Antibody replacements against a bacterial CoA-binding domain-containing protein

Target, a bacterial CoA-binding domain-containing protein: MIKKENRIVVLGASANPERYSNQAVARLMEKGYDVIPVNPGRPIVHGLPCLAALSDIRDPVDTVTLYVNPEISNKAAEALCALQPRRVIFNPGSENKELEIKLIKQGINTVTACTLVMLRTGQF

Starting antibody Fv, each chain numbered sequentially: VH: QVQLVQSGAEVKKPGASVKVSCKASGYIFTNYAINWVRQAPGQGLEWMGWIISKYDDTNYAQKVQGRVTMTADTSTSTAYMDLRSLRSDDTAVYYCARRKRVDGTGALAVWGQGTTVTVSS VL: DIVMTQTPLSLSVTPGQPASISCKSSQSLVILFGRTVLYWYLQKPGQPPQLLIYKASDRASGVPDRFSGSGSGTDFTLKISRVEAEDVGIYYCMQDRQSPYTFGQGTKVEIK

Here is the predicted structure of the unmutated complex.
């Protein structure tokens, strides 16, 4: 039973288990979310094949959690705004004021927080 | 419940200034842009610009660039539109508006009641 | 600037009869994911605009199903299947594909 509110995008998902984006995919799946990992290299992350870009997403999504630097996330800004998620999370190291202004202008909620901490504390 | 409540009607002479307020409630004020839209008597709607109070970031329509200043006071959750060097064709109802999520779309769906500004000699 | 052109500018409709309003944009309003950033508003006498339709065809919450939107690209239509007295007002199409956001000229709908 997968609803829009359960569909979560991880931009910058990594196949390396030492990376927080890898761990975020695992924890989101464990919590019962429908996870869409995105990485241009298209690795397989916890059994999920990555999409190459946000523009390849075919279903409405609730949350996009960002694990990419501003140069990369700026290139994704048009797709991110057009996707119209309820929420975009800027994880540590991914903060991007220019993108955040674009998101606020579009009525998209922005959060600066660690997704793993939010999941551990029930704040996600 | 999200609400935008605007200041009362104003009568001004050409060359004067007017400052219209828009008090927001029911949401985190810094999370949304406040848009300003005006409507001259018997005319259509004209977007004037927006302000994002989190960064004091503004974007103004070219037609009013140079005469308008949009500001916000986050402590009172109030946005302001200050229009200077008024002309008779600035006579209009001025609306503030905010996006609201409607089935996954941030549409301009929350509007203030409007503020009538009359500019006459 | 994207120019929004509405036709007709005025309609006088017998109660219970249909009404149709056209809106044409000077540029395509389709963005990524096939999303169309075209909106319809109703401004009733003495009131601010209220949202009727978003994404060209989707009704906002609480909007009766006698209102329907259609079209894509640059050509859009709002239909009212059976006009009621409460539908009187001025209808506007609007785009937010780019700044400045622009509205059509408006279509005044009256009951005759």
């Amino acid at each position: 039973m997968i609803k829009k509110e359960n569909r979560i995008v991880v931009l910058g998902a990594s196949a390396n288990p030492e990376r927080y984006s890898n761990q975020a995919v695992a924890r989101l799946m464990e919590k019962g979310y429908d996870v869409i990992p995105v990485n241009p290299g298209r690795p397989i992350v916890h059994g999920l094949p990555c999409l190459a870009a946000l523009s390849d997403i075919r279903d409405p999504v609730d949350t996009v959690t960002l694990y990419v630097n501003p140069e990369i996330s700026n290139k994704a800004a048009e797709a991110l705004c057009a996707l119209q998620p309820r929420r975009v999370i800027f994880n540590p190291g991914s903060e991007n004021k220019e993108l955040e202004i674009k998101l606020i202008k579009q009525g998209i909620n922005t959060v600066t927080a660690c997704t793993l901490v939010m999941l551990r504390t029930g704040q996600f | 419940q999200v609400q935008l409540v605007q200041s009362g009607a104003e009568v001004k002479k050409p060359g004067a200034s007017v400052k219209v307020s828009c008090k927001a409630s029911g949401y985190i004020f810094t999370n949304y842009a406040i848009n300003w839209v005006r409507q001259a008597p018997g005319q259509g709607l004209e977007w004037m610009g927006w302000i994002i109070s989190k960064y004091d970031d503004t974007n103004y329509a070219q037609k009013v660039q140079g005469r308008v200043t949009m500001t916000a006071d986050t402590s009172t959750s109030t946005a302001y539109m200050d229009l200077r060097s008024l002309r008779s064709d600035d006579t209009a109802v001025y609306y503030c508006a905010r996006r609201k999520r409607v089935d996954g779309t941030g549409a301009l769906a929350v509007w203030g009641q409007g503020t009538t500004v009359t500019v006459s000699s | 600037d994207i120019v929004m052109t509405q036709t007709p500018l005025s309609l006088s409709v017998t109660p219970g009869q249909p009404a149709s309003i056209s809106c044409k944009s000077s540029q395509s309003l389709v963005i990524l994911f096939g999303r169309t950033v075209l909106y319809w508003y109703l401004q009733k006498p003495g009131q601010p605009p209220q949202l009727l339709i978003y994404k060209a065809s989707d009704r906002a919450s609480g909007v009766p199903d006698r209102f329907s939107g259609s079209g894509s690209g640059t050509d859009f239509t709002l239909k009212i299947s059976r006009v009621e007295a409460e539908d009187v007002g001025i209808y506007y199409c609007m785009q937010d594909r780019q700044s400045p956001y622009t509205f059509g000229q408006g279509t005044k709908v009256e009951i005759k």

All structures and binding outcomes here are computed predictions, and none has experimental support.

Step 1. The starting antibody is our first template, the best design so far. Heavy G104V replaces a CDR-H3 glycine that grazes target K4 and Q84. If tested, it is expected to come out far behind the template. No reliable pose emerges, so new contacts cannot be read. Perhaps a β-branched side chain crowds the loop or restricts its backbone.

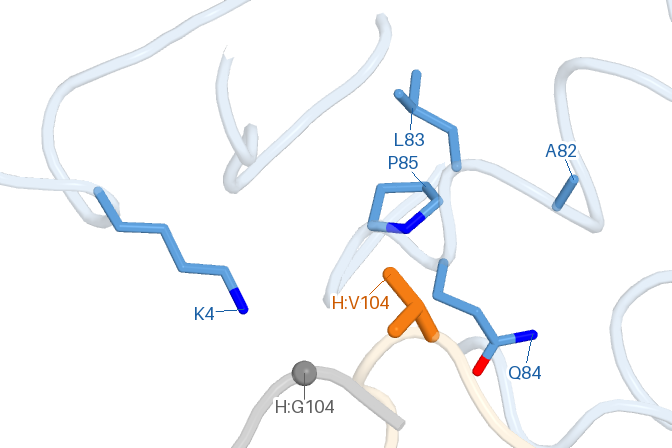
Heavy G104V laid onto the template's pose, with the old residue gray, the new one orange, and target K4 and A82 to P85 blue. Each close-up shows one of several predicted models, with close polar atoms joined by dashes; the description keeps to bonds found in a majority of the models.

Step 2. Heavy D103E/G104T changes the same glycine and its neighbor, which has no steady target contact. For predicted binding, the pair is very harmful. The pose is again uncertain. Threonine branches like valine, suggesting a shared cause, although the glutamate may contribute.

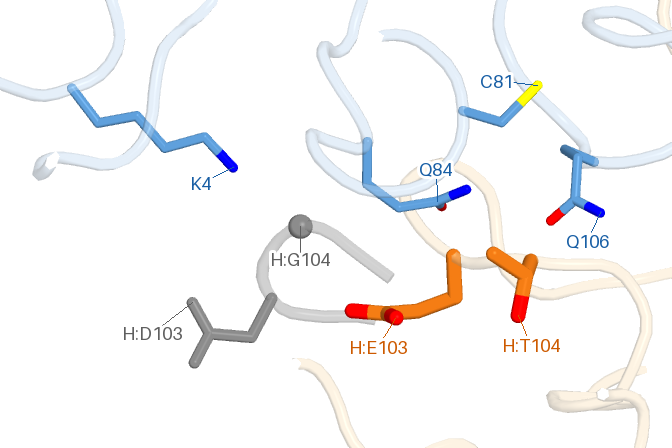
Heavy D103E/G104T laid onto the template's pose, near target K4, C81, Q84 and Q106.

Step 3. Heavy T30D puts a negative charge in CDR-H1, where threonine only brushes target I104. Predicted binding drops sharply. The model cannot place the antibody with confidence, and so slight an original contact does not explain the loss.

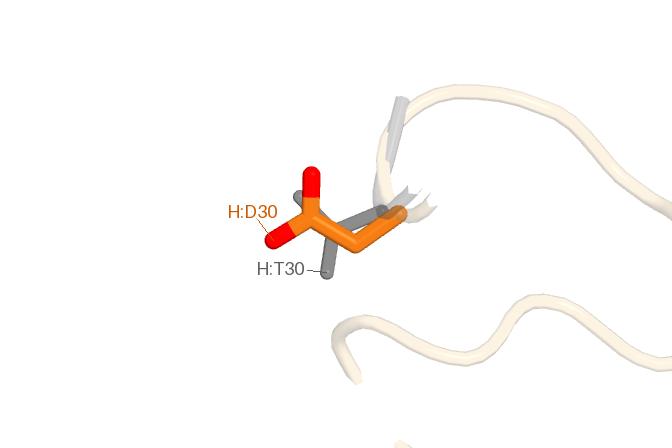
Heavy T30D laid onto the template's pose, with no target residue near enough to draw.

Step 4. Heavy G106N replaces a CDR-H3 glycine whose backbone hydrogen-bonds to target Q84. Our calculations indicate that it favors complex formation, and it enters the template. The backbone bond survives, while asparagine adds hydrogen bonds to target Q84 and the backbone of Q106, and rests against Q106 and G107. Its small amide probably reaches polar partners that glycine leaves unused.

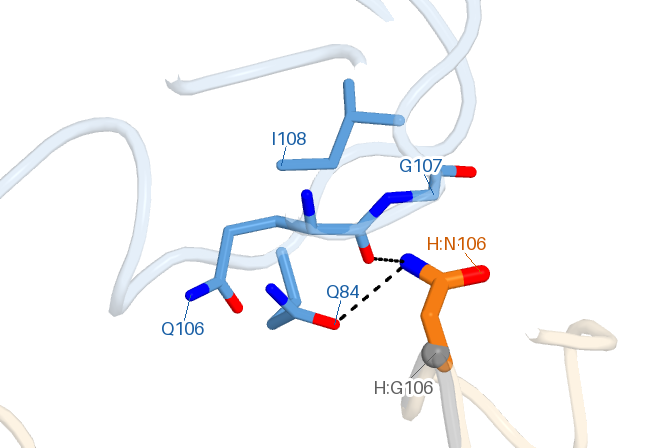
Heavy G106N with target Q84, Q106, G107 and I108.

Step 5. Heavy R101W/light F33Y alters two loops. The CDR-H3 arginine hydrogen-bonds to the backbone of target Q84 and P85 and lies against R86, while the CDR-L1 phenylalanine covers target L54, S55, A79, A82 and L83. In a test, we expect the pair to fall behind the template. Tryptophan contacts target K4, P85 and R86 and keeps the Q84 bond, but loses the bond to P85. Tyrosine bonds to the target L54 backbone and leaves A79. Elsewhere a few contacts form, but heavy N106 loses its bond to target Q106. Disturbed hydrogen bonding around CDR-H3 is a plausible cause, though this step isolates neither replacement.

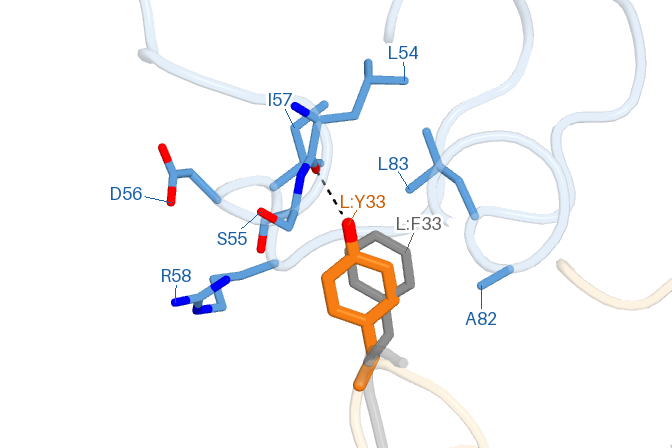
Light F33Y with target L54 to R58, A82 and L83.

Step 6. Light S99E replaces a CDR-L3 serine that makes no lasting contact with the target. The change is computed to benefit binding and is carried forward. Glutamate forms a salt bridge with target K105, and heavy A33 now meets that lysine too. The likely gain is a complementary charge for a residue already held by heavy W50 and I52.

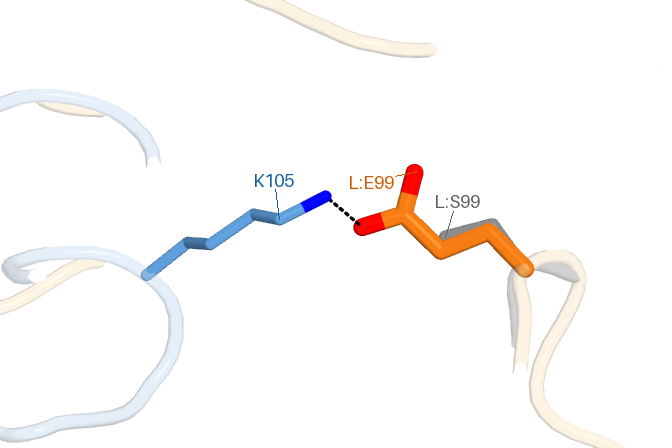
Light S99E with target K105.

Step 7. Heavy R101K/light F33L revisits the arginine bonded to target Q84 and P85 and the ring on the largely nonpolar patch. Modelled binding drops steeply. Lysine makes neither backbone bond and sits near the like charge of target K4, while leucine loses target L54 and A79. Either loss could matter, since lysine lacks arginine's broad array of hydrogen-bond donors and leucine covers less surface than phenylalanine.

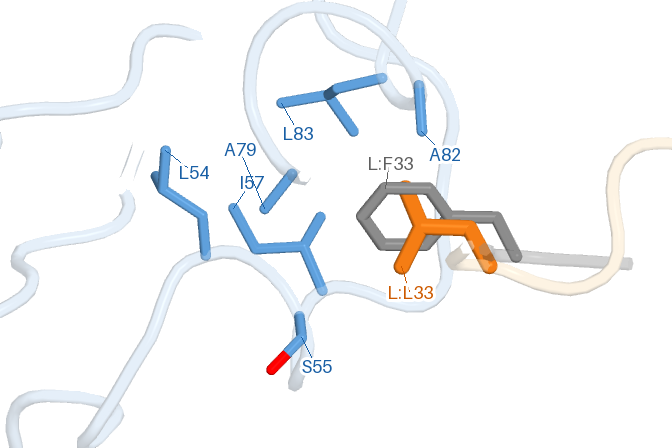
Light F33L with target L54, S55, I57, A79, A82 and L83.

Step 8. Heavy D57N removes the charge from a CDR-H2 residue lying against target I101. The calculations find it neutral toward complex formation, so the template stands. Asparagine keeps the contact, which apparently does not depend on charge.

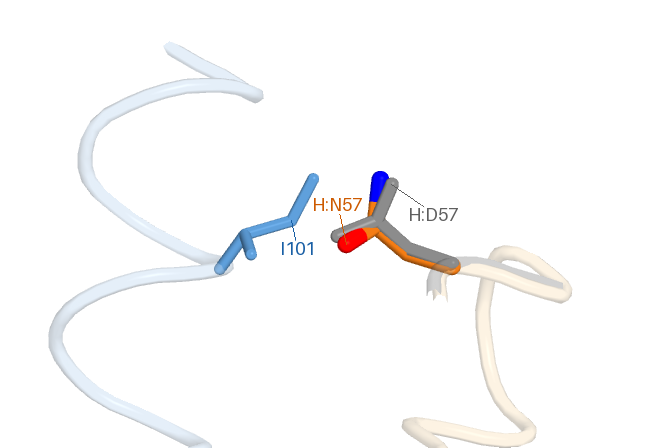
Heavy D57N with target I101.

Step 9. In heavy N31K/R99K, the CDR-H1 asparagine being replaced skims target I104 and N109, and the CDR-H3 arginine bonds to the target K105 backbone and touches Q106 and G107. If tested, the pair is predicted to come out ahead, and both join the template. Heavy K31 hydrogen-bonds to target N109 and the T110 backbone, heavy K99 retains only target Q106, and heavy T105 gains a bond to target Q84. The new bonds may outweigh the lost contacts, but neither replacement can be credited alone.

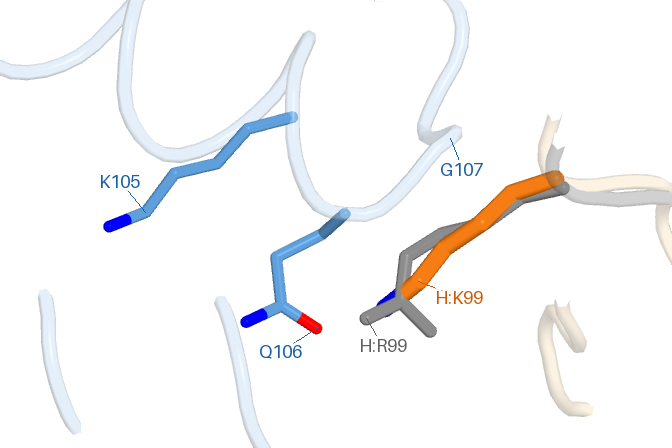
Heavy R99K with target K105, Q106 and G107.

Step 10. Heavy I52L/D57T changes two residues facing a target helix: isoleucine touches target I101, I104 and K105, and aspartate touches I101. For predicted binding, the pair is inconsequential, and it is not kept. Leucine gives up target K105, but the contacts with both target isoleucines persist, which may be enough.

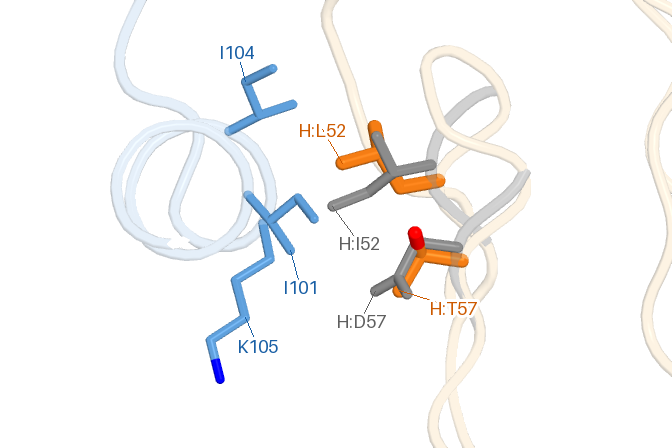
Heavy I52L/D57T with target I101, I104 and K105.

Step 11. Heavy G104N returns to the glycine, which now grazes only target Q84. Predicted binding stays level, and glycine remains. Asparagine brushes target K4, P60 and Q84, while heavy T105 loses its bond to Q84. Glycine therefore seems dispensable, and β-branching may be the trouble in steps 1 and 2, although the template has also changed since then.

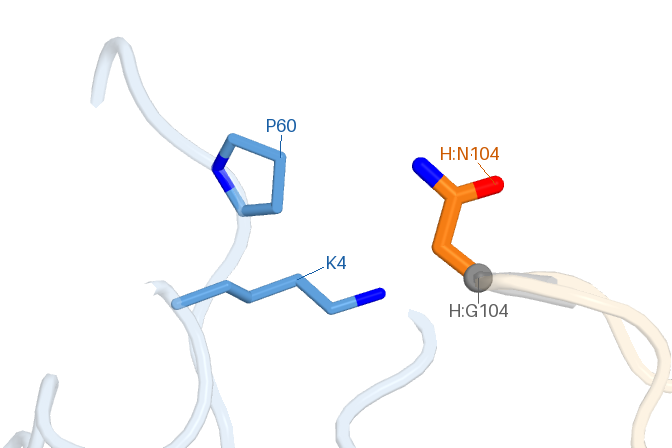
Heavy G104N with target K4 and P60.

Step 12. Light Y101L replaces a CDR-L3 tyrosine that just reaches target K105. Our calculations show it to be neutral for complex formation, leaving the template unchanged. Leucine has no steady target contact, suggesting that the ring adds little to the interface.

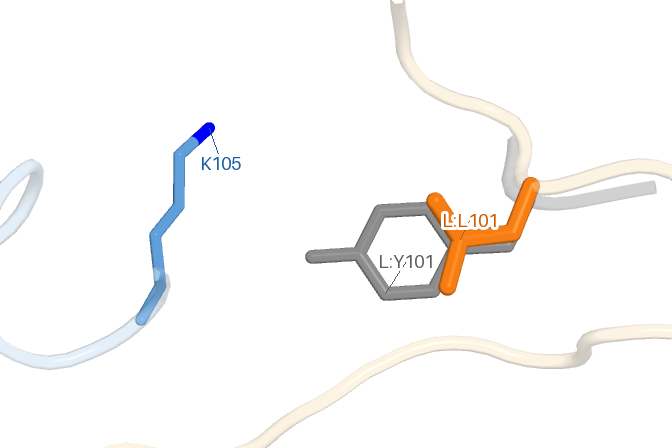
Light Y101L with target K105.

Step 13. Light F33Y, now alone, adds a hydroxyl to the ring covering target L54, S55, A79, A82 and L83. We predict that it would test level with the template, which keeps phenylalanine. Tyrosine holds the whole patch, reaches target I57 and bonds to the backbone of L54 and A79. Those bonds may only repay the cost of taking the hydroxyl out of water. This points toward heavy R101W as the liability in step 5, though the templates differ.

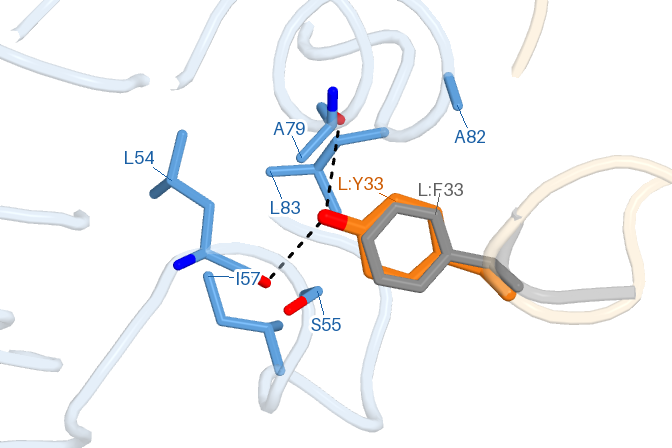
Light F33Y with target L54, S55, I57, A79, A82 and L83.

Step 14. Heavy Y32K/Y55F replaces one tyrosine resting on target G107 and another lying along target K97, E100 and I101, with a hydrogen bond to E100. The pair makes little difference to computed binding and is not adopted. Lysine bonds to the target G107 backbone, while phenylalanine preserves the packing without the E100 bond. Each change may be minor, or the two may cancel.

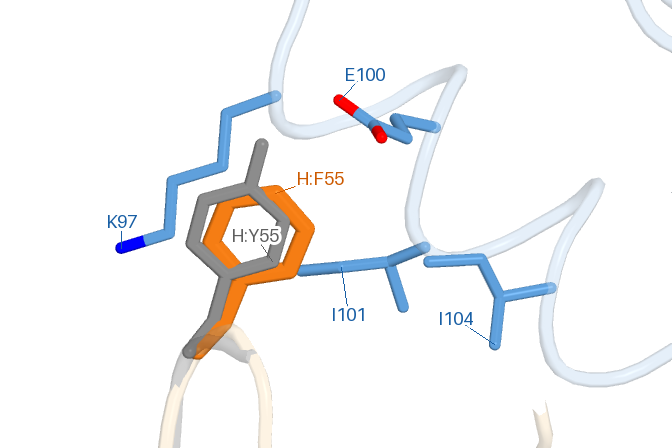
Heavy Y55F with target K97, E100, I101 and I104.

Step 15. Heavy Y32F removes the hydroxyl from the ring on target G107. Modelled binding holds steady, and the template is retained. Phenylalanine makes the same contact, so the hydroxyl appears unnecessary.

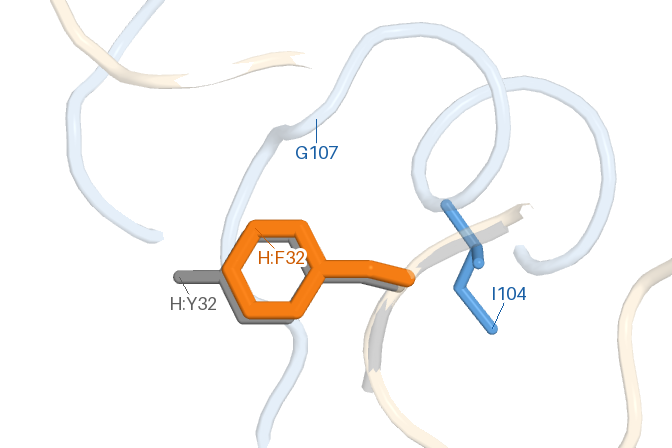
Heavy Y32F with target I104 and G107.

The best design is the template from step 9, carrying heavy N31K/R99K/G106N and light S99E. It is predicted to bind far better than the start, with a confidently modelled interface.

Final sequence: VH: QVQLVQSGAEVKKPGASVKVSCKASGYIFTKYAINWVRQAPGQGLEWMGWIISKYDDTNYAQKVQGRVTMTADTSTSTAYMDLRSLRSDDTAVYYCARKKRVDGTNALAVWGQGTTVTVSS VL: DIVMTQTPLSLSVTPGQPASISCKSSQSLVILFGRTVLYWYLQKPGQPPQLLIYKASDRASGVPDRFSGSGSGTDFTLKISRVEAEDVGIYYCMQDRQEPYTFGQGTKVEIK

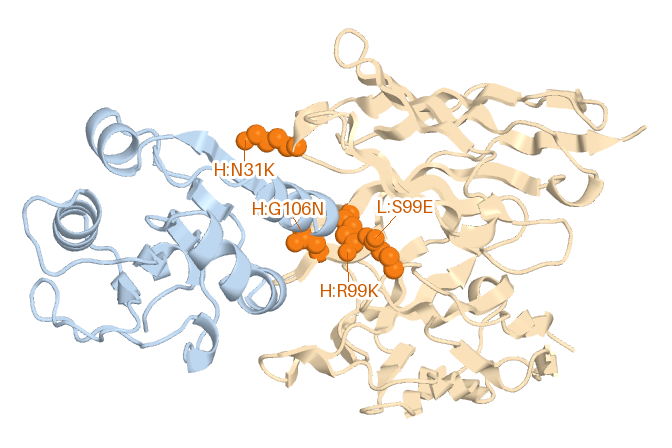
The final complex, with the target pale blue, the antibody pale orange and side chains that differ from the start as orange spheres.

The predictions favor a binder that offers hydrogen bonds to the target's exposed backbone and polar side chains. Heavy R101 and a small amide at heavy 106 serve the region around target Q84 and Q106. Lysines at heavy 31 and 99 are favored as a pair, the first reaching target N109 and T110. An acid at light 99 complements target K105.

They also favor keeping two nonpolar surfaces covered. An aromatic ring at light 33, phenylalanine or tyrosine, suits the patch around target L54 and L83. An aliphatic residue at heavy 52 and a ring at heavy 55 suit the helix bearing target I101 and I104. Heavy 32, heavy 57 and light 101 tolerate the replacements tried. The predictions argue against β-branched residues at heavy 104, aspartate at heavy 30, and giving up heavy R101, although that arginine is only ever replaced together with light F33.